# Nanobody substitutions against a WGR domain-containing protein

The target is a WGR domain-containing protein from Sirenicapillariaceae.

Target sequence: MNATITTIRKVTLNFFDPSCNSNKVWIGTVTSDGKFIAEWGRVLEGSHRQSKTKQFPSISQAENELDKKIAEKLGLWLSIHRNR

Starting nanobody, numbered sequentially: QVQLQESGGGLVQAGGSLRLSCAASGTSVSKLNVGWYRQAPGKERELVAGISSRGILAYADSVKSRFTISRDNAKNTVYLQMNSLKPEDTAVYYCAARLRGSRSGNYWGQGTQVTVSS

Structure prediction before any mutation:
Amino acid sequence: MNATITTIRKVTLNFFDPSCNSNKVWIGTVTSDGKFIAEWGRVLEGSHRQSKTKQFPSISQAENELDKKIAEKLGLWLSIHRNR
Amino acid sequence: QVQLQESGGGLVQAGGSLRLSCAASGTSVSKLNVGWYRQAPGKERELVAGISSRGILAYADSVKSRFTISRDNAKNTVYLQMNSLKPEDTAVYYCAARLRGSRSGNYWGQGTQVTVSS
Repeated sequence: MNATITTIRKVTLNFFDPSCNSNKVWIGTVTSDGKFIAEWGRVLEGSHRQSKTKQFPSISQAENELDKKIAEKLGLWLSIHRNR
Repeated sequence: QVQLQESGGGLVQAGGSLRLSCAASGTSVSKLNVGWYRQAPGKERELVAGISSRGILAYADSVKSRFTISRDNAKNTVYLQMNSLKPEDTAVYYCAARLRGSRSGNYWGQGTQVTVSS
């Protein structure tokens, strides 16, 4: 019986735009059942966070999605990717 | 061609500070999204902090409030000020950059070692 879902990897990015004093957070989570969960929102104002969940066939594929989203948030490739 | 050179690494005691520099050449640093990554032995390379060409700053939660990324356009250099250092911060630190809007991969520096002793 596999009832327990655990967090495999969680990355929290704190974004600051000093031109308008904006503080935002983005959180990417990979769970043991192969989900990727993105959450985001403003840090100081009203704290309503949006969320999106995507199911993958494997934890490895969910982790690839996490890395892709991090790279998109920064306009950078996170790595040359773990398989290459 | 964009080239990146890291400097400023070294040995420091826990609680100490270091300032890393990433000097860019071949283009203005203001056209680059720049990030600092680190890799400890036996671990995957991880993002530490970034600054977009627009000046948006980003930090991993593990270094938030202790590390500050900044940019000096006149010196064409991005800095990582690392305060309150912990042994867990020991790693090779890499500067990475990408032209804003480019679909190419990152340019990478060769890395600078940071070692934090207890």

All structures, and all judgments of whether binding rises, falls or holds, are computed rather than measured.

## 1. Binder positions 56 and 103

Changing isoleucine 56 to phenylalanine and arginine 103 to asparagine makes predicted binding deteriorate sharply from the template, the best design so far (here the starting nanobody). Ile56 in CDR2 rests against target Asp17, while Arg103 in CDR3 grazes target Trp77. The mutant has no reliable pose; a bulky ring may fit poorly beside the aspartate.

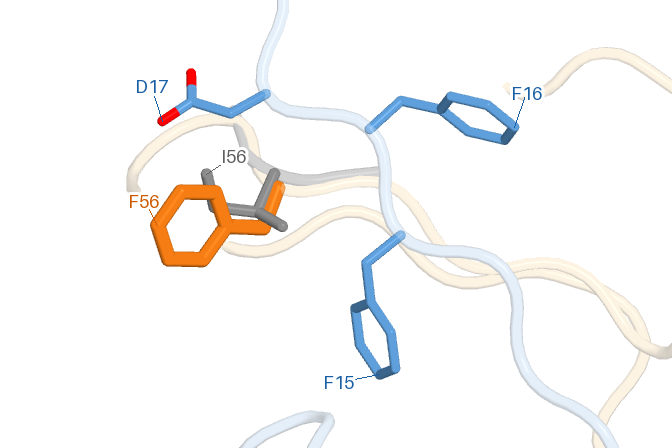
Isoleucine 56 to phenylalanine, overlaid on the template pose, with the old side chain gray, the new one orange and target Phe15, Phe16 and Asp17 blue. Each close-up shows one of several predicted models, with close polar atoms joined by dashes; a bond that most other predictions lack is treated as absent in the text.

## 2. Binder positions 33 and 57

For asparagine 33 to serine with leucine 57 to isoleucine, the predicted effect on binding is unfavorable. Asn33 in CDR1 hydrogen-bonds to the backbone of target Gly75, and Leu57 pairs backbone to backbone with target Phe16. Serine may be too short to reach the target loop, although the mutant's placement is uncertain.

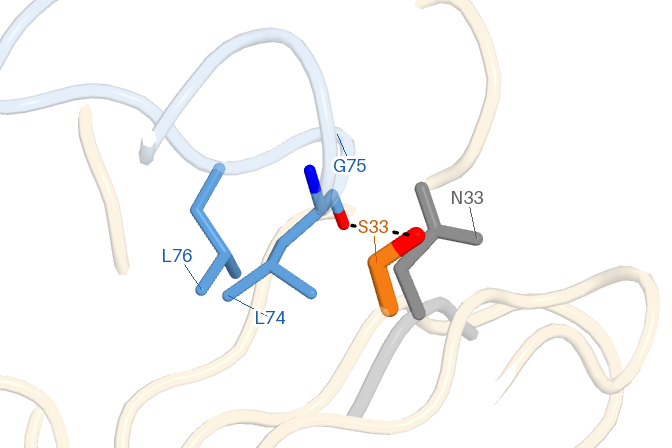
Asparagine 33 to serine, with target Leu74, Gly75 and Leu76.

## 3. Binder positions 56 and 106

In terms of predicted binding, isoleucine 56 to valine with asparagine 106 to proline is a large improvement over the template. Val56 keeps the contact with target Asp17. Asn106 lay against target Trp77 and hydrogen-bonded to its backbone, whereas Pro106 meets target Leu76.

A rigid, nonpolar ring plausibly suits this hydrophobic loop, but neither substitution is tested alone. The gain comes despite binder Asn33 losing contact with target Leu76 and binder Glu44 approaching the like charges of target Glu63 and Asp67. Both substitutions enter the template.

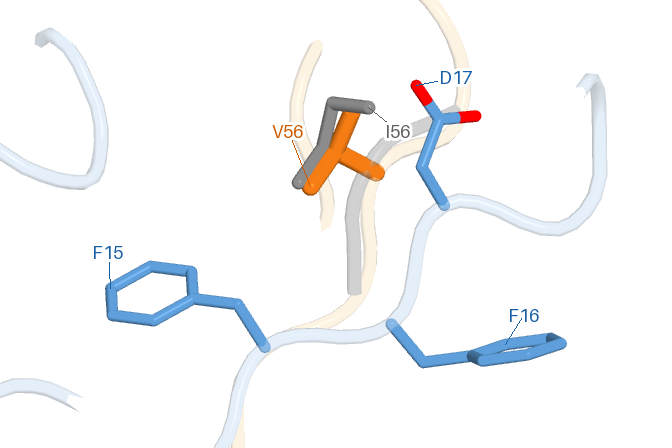
Isoleucine 56 to valine, with target Phe15, Phe16 and Asp17.

## 4. Binder positions 33 and 98

The mutant carrying asparagine 33 to tyrosine and arginine 98 to tyrosine is predicted to bind much more weakly than the template. Asn33 and Arg98 both hydrogen-bond to the backbone of target Gly75. Arg98 also bonds to that of target Trp77 and lies along target Leu76 and Trp77. Two stiff rings may be unable to reproduce this network; no dependable pose emerges.

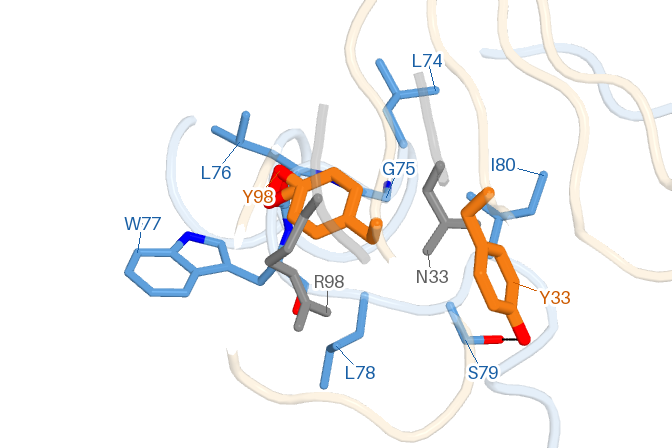
Asparagine 33 to tyrosine and arginine 98 to tyrosine, with target Leu74 through Ile80.

## 5. Binder positions 56 and 57

With valine 56 to isoleucine and leucine 57 to isoleucine, modelled binding deteriorates greatly. The template residues supply packing against target Asp17 and a backbone bond to target Phe16, respectively. The mutant cannot be placed reliably, and these contacts do not explain why such conservative substitutions cost so much.

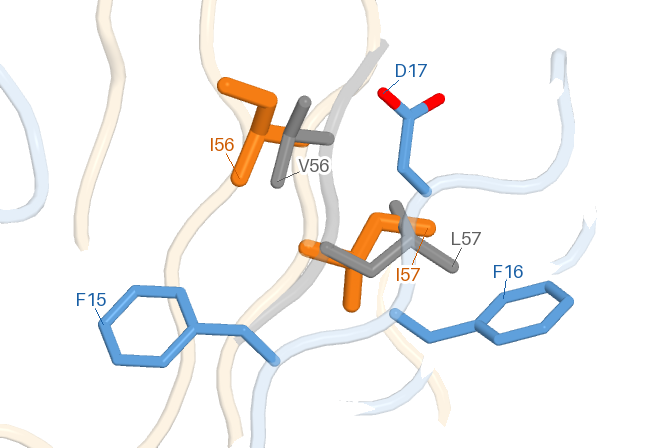
Valine 56 to isoleucine and leucine 57 to isoleucine, overlaid on the template pose, with target Phe15 through Asp17.

## 6. Binder positions 34 and 98

The computed effect of valine 34 to asparagine with arginine 98 to methionine is strongly unfavorable for binding. Val34 has no persistent target contact, and Asn34 only brushes target Leu76. Met98 preserves packing against target Leu76 and Trp77 but lacks arginine's hydrogen bonds to the loop backbone, suggesting that packing alone is insufficient here.

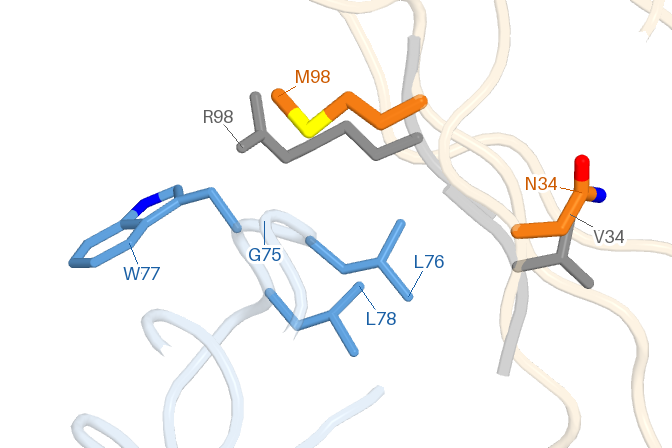
Arginine 98 to methionine and valine 34 to asparagine, with target Gly75 through Leu78.

## 7. Binder positions 33 and 58

For predicted binding, asparagine 33 to tyrosine with alanine 58 to valine is a long step backward from the template. Tyr33 contacts target Leu74 and Gly75 but forfeits the hydrogen bond. Val58 adds target Leu13 and Leu74 to alanine's contact with target Phe15, and binder Pro106 gains target Leu78. The lost bond, or crowding, may outweigh the extra packing.

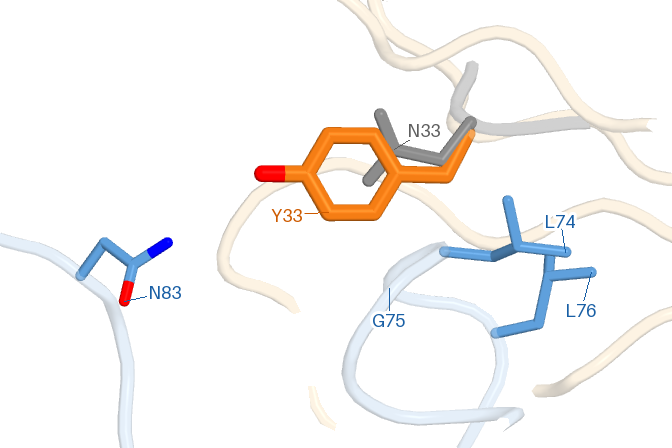
Asparagine 33 to tyrosine, with target Leu74, Gly75, Leu76 and Asn83.

## 8. Binder positions 34 and 50

Set against the template, the mutant with valine 34 to phenylalanine and glycine 50 to tyrosine is a far weaker predicted binder. Val34 makes no lasting target contact, and Gly50 just reaches target Leu74. There may be no room for aromatic rings, though the mutant's pose is unresolved.

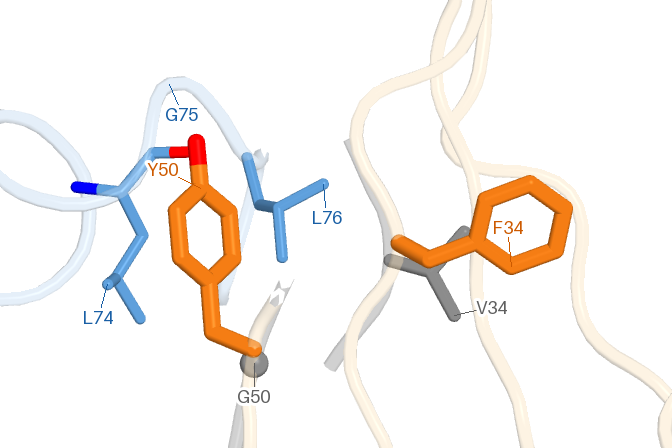
Glycine 50 to tyrosine and valine 34 to phenylalanine, with target Leu74 through Leu76.

## 9. Binder positions 33 and 34

On changing asparagine 33 to glutamate and valine 34 to methionine, expected binding falls steeply. Of the two template residues, only Asn33 steadily engages the target, at Gly75. No trustworthy pose is available, but glutamate's inability to donate a hydrogen bond to the backbone is a possible cause.

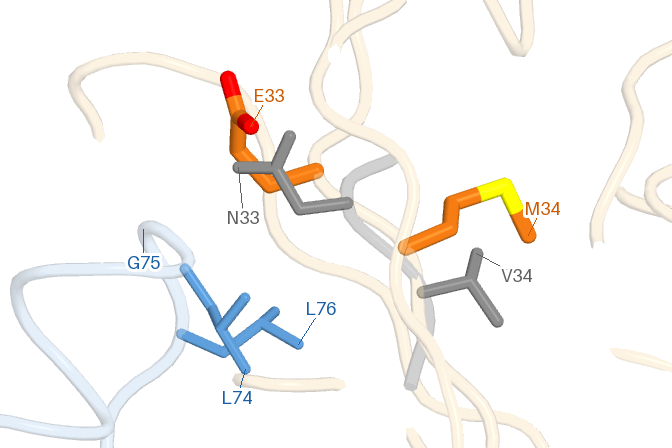
Asparagine 33 to glutamate and valine 34 to methionine, with target Leu74 through Leu76.

## 10. Binder positions 50 and 105

Glycine 50 to proline with glycine 105 to serine has a highly unfavorable effect on predicted binding. The glycines only skim target Leu74 and Leu78, respectively, and the mutant finds no convincing placement. Their small size or backbone freedom may matter more than their contacts.

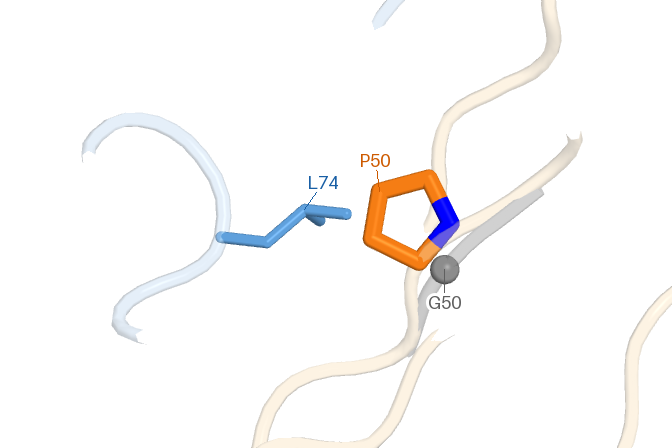
Glycine 50 to proline, overlaid on the template pose, with target Leu74.

## 11. Binder positions 57 and 103

In modelled binding, leucine 57 to lysine with arginine 103 to glycine is a major setback from the template. Leu57 bonds to target Phe16 through its backbone, as lysine could in principle, and Arg103 hardly reaches target Leu78. With the mutant's pose uncertain, the contacts leave the loss unexplained.

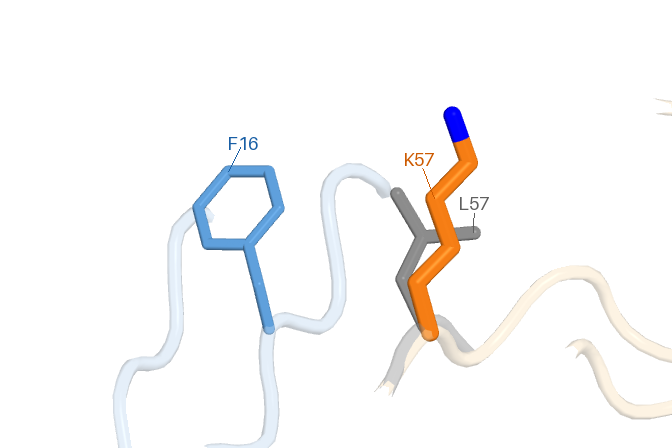
Leucine 57 to lysine, overlaid on the template pose, with target Phe16.

## 12. Binder positions 104 and 106

The mutant combining serine 104 to tyrosine and proline 106 to glutamate is expected to bind far more weakly than the template. Tyr104 loses serine's marginal contact with target Leu78. Glu106 gives up proline's packing against target Leu76, instead touching target Ser79 and hydrogen-bonding to its backbone. This polar contact may be a poor exchange for a hydrophobic one.

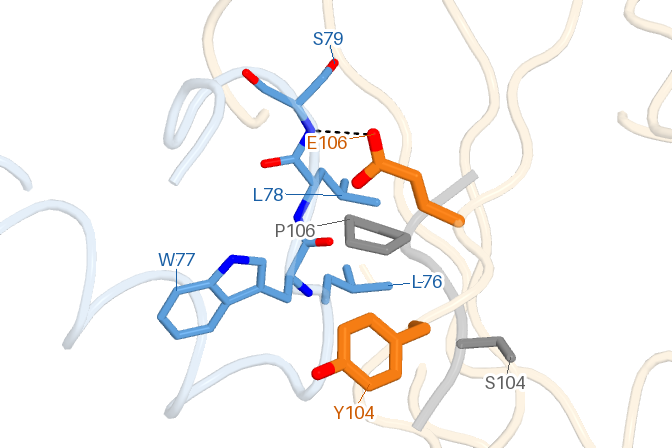
Proline 106 to glutamate and serine 104 to tyrosine, with target Leu76 through Ser79.

## 13. Binder positions 33 and 96

After asparagine 33 to aspartate and alanine 96 to isoleucine, computed binding drops sharply. Asn33's bond to target Gly75 and Ala96's faint contact with target Leu76 disappear, and neither new residue steadily touches the target. The pose shifts, separating binder Tyr37 from target Leu76 and breaking binder Arg98's bond to target Gly75. Aspartate resembles asparagine in shape but lacks its hydrogen-bond donor, which may help loosen the loop contacts.

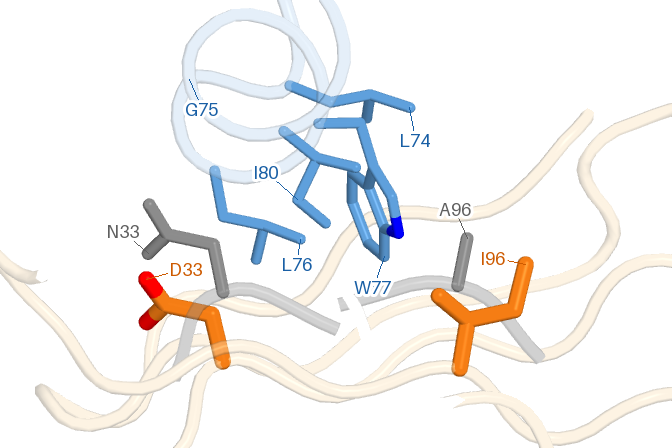
Asparagine 33 to aspartate and alanine 96 to isoleucine, with target Leu74 through Trp77 and Ile80.

## 14. Binder positions 56 and 103

For valine 56 to isoleucine with arginine 103 to isoleucine, the modelled effect on binding is unfavorable. Ile56 still contacts target Asp17, and Ile103 settles against target Leu78, which arginine only grazed. These contacts do not account for the decline, although both mutants that restore Ile56 lose ground.

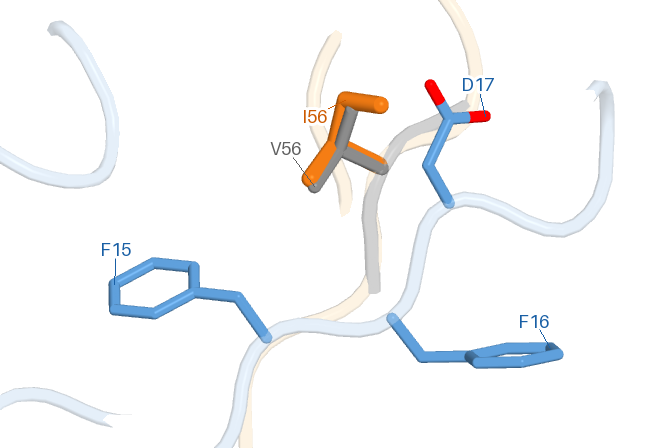
Valine 56 to isoleucine, with target Phe15, Phe16 and Asp17.

## 15. Binder positions 57 and 97

In terms of predicted binding, leucine 57 to tyrosine with alanine 97 to tryptophan is an improvement over the template. The pose shifts: where Leu57 paired with the backbone of target Phe16, Tyr57 pairs with that of target Asn14 and packs against it. Trp97, like alanine, scarcely touches target Leu76.

Binder Glu46 gains a salt bridge to target Arg9, and binder Glu44 leaves target Glu63 and Asp67. Binder Ser52 now meets target Leu74, while target Leu76 gains binder Asn33 and loses binder Tyr37. Better charge pairing may explain the gain, which cannot be assigned to either substitution alone. Both enter the template.

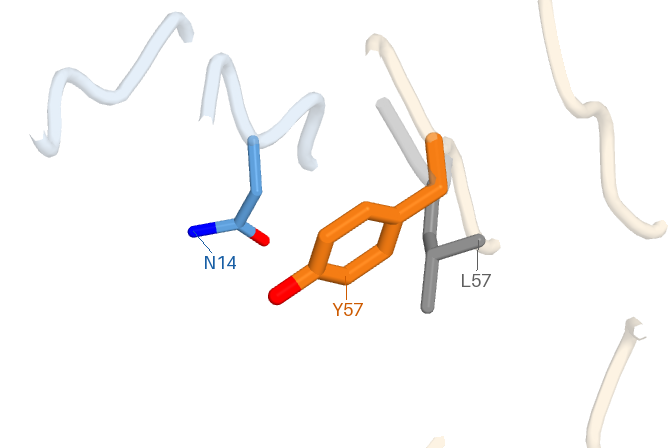
Leucine 57 to tyrosine, with the old binder overlaid on the new pose beside target Asn14.

## 16. Binder positions 104 and 105

The mutant with serine 104 to glycine and glycine 105 to proline is predicted to bind about as well as the template. Neither position holds a target contact before or after, which probably explains the tolerance. The template is retained.

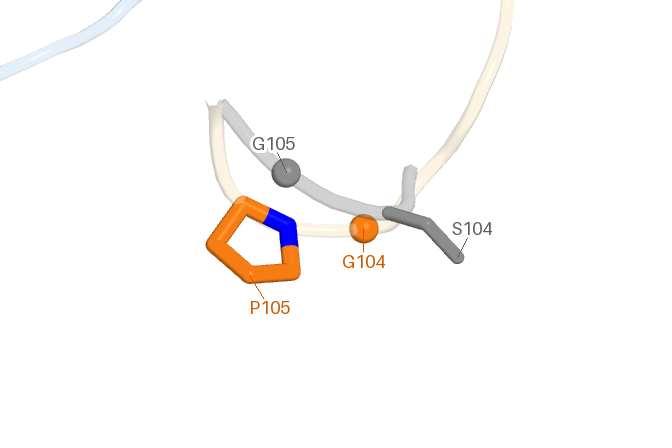
Serine 104 to glycine and glycine 105 to proline, with no target residue near enough to draw.

## 17. Binder positions 55 and 106

With glycine 55 to tyrosine and proline 106 to tyrosine, predicted binding deteriorates severely. Gly55 only skims target Asn14 through Phe16, whereas Tyr55 makes a backbone bond to target Phe16 and contacts target Pro18. Tyr106 trades proline's contacts with target Trp77 and Leu78 for target Leu76 and Ser79, and binder Asn33 gains a bond to the backbone of target Leu74. Losing proline's compact fit or glycine's flexibility may outweigh the added bonds.

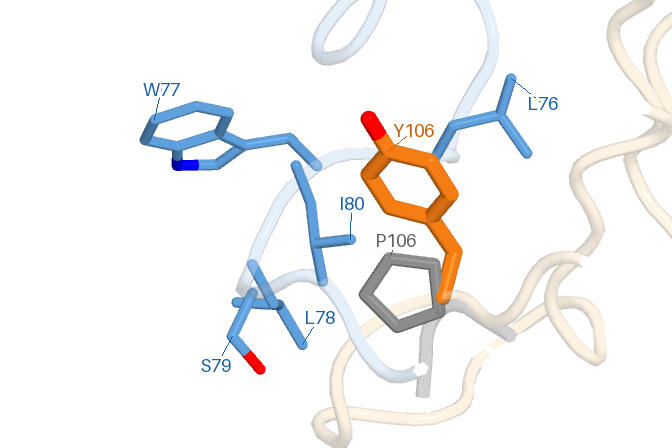
Proline 106 to tyrosine, with target Leu76 through Ile80.

## The resulting design and what the predictions favor

The best design is mutant 15, which differs from the start by Val56, Tyr57, Trp97 and Pro106. Its predicted binding is far better than the starting nanobody's, and its interface is modelled with moderate confidence.

Final sequence: QVQLQESGGGLVQAGGSLRLSCAASGTSVSKLNVGWYRQAPGKERELVAGISSRGVYAYADSVKSRFTISRDNAKNTVYLQMNSLKPEDTAVYYCAWRLRGSRSGPYWGQGTQVTVSS

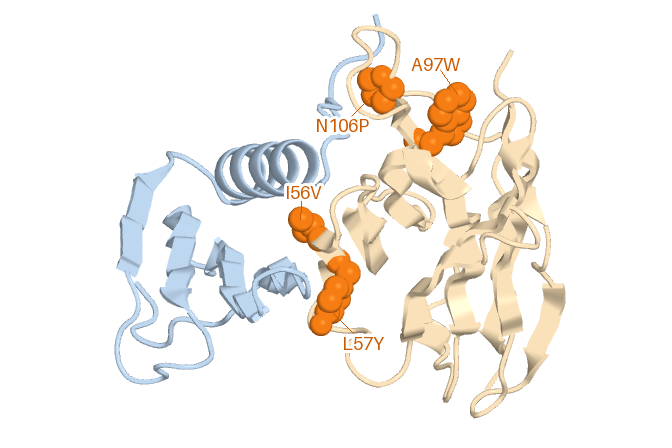
The final complex, with the target pale blue, the binder pale orange and side chains that differ from the start as orange spheres.

The predictions favor a binder that pairs with the target's strand while gripping its hydrophobic loop. Along the strand, binder Tyr57, Tyr59 and Asp61 make backbone bonds to target Asn14, Thr12 and Lys10, a register two residues from the starting one. Small nonpolar side chains, binder Val56 and Ala58, cover target Leu13, and an acidic residue at binder position 46 complements target Arg9.

At the loop, the models prefer hydrogen-bond donors at binder positions 33 and 98, where asparagine and arginine reach the backbone of target Gly75 and Leu76. Compact, nonpolar Pro106 on the binder meets target Trp77 and Leu78, and the framework aromatics Tyr37 and Trp108 also contact that leucine.

Because substitutions come in pairs, preferences at single positions remain inferences. With that caveat, the predictions disfavor replacing binder Asn33, Arg98 or Pro106, enlarging binder positions 50, 56 or 58, and changing binder Val34 despite its lack of steady target contact. They do not reward extra contacts gained at the expense of the existing hold on the loop.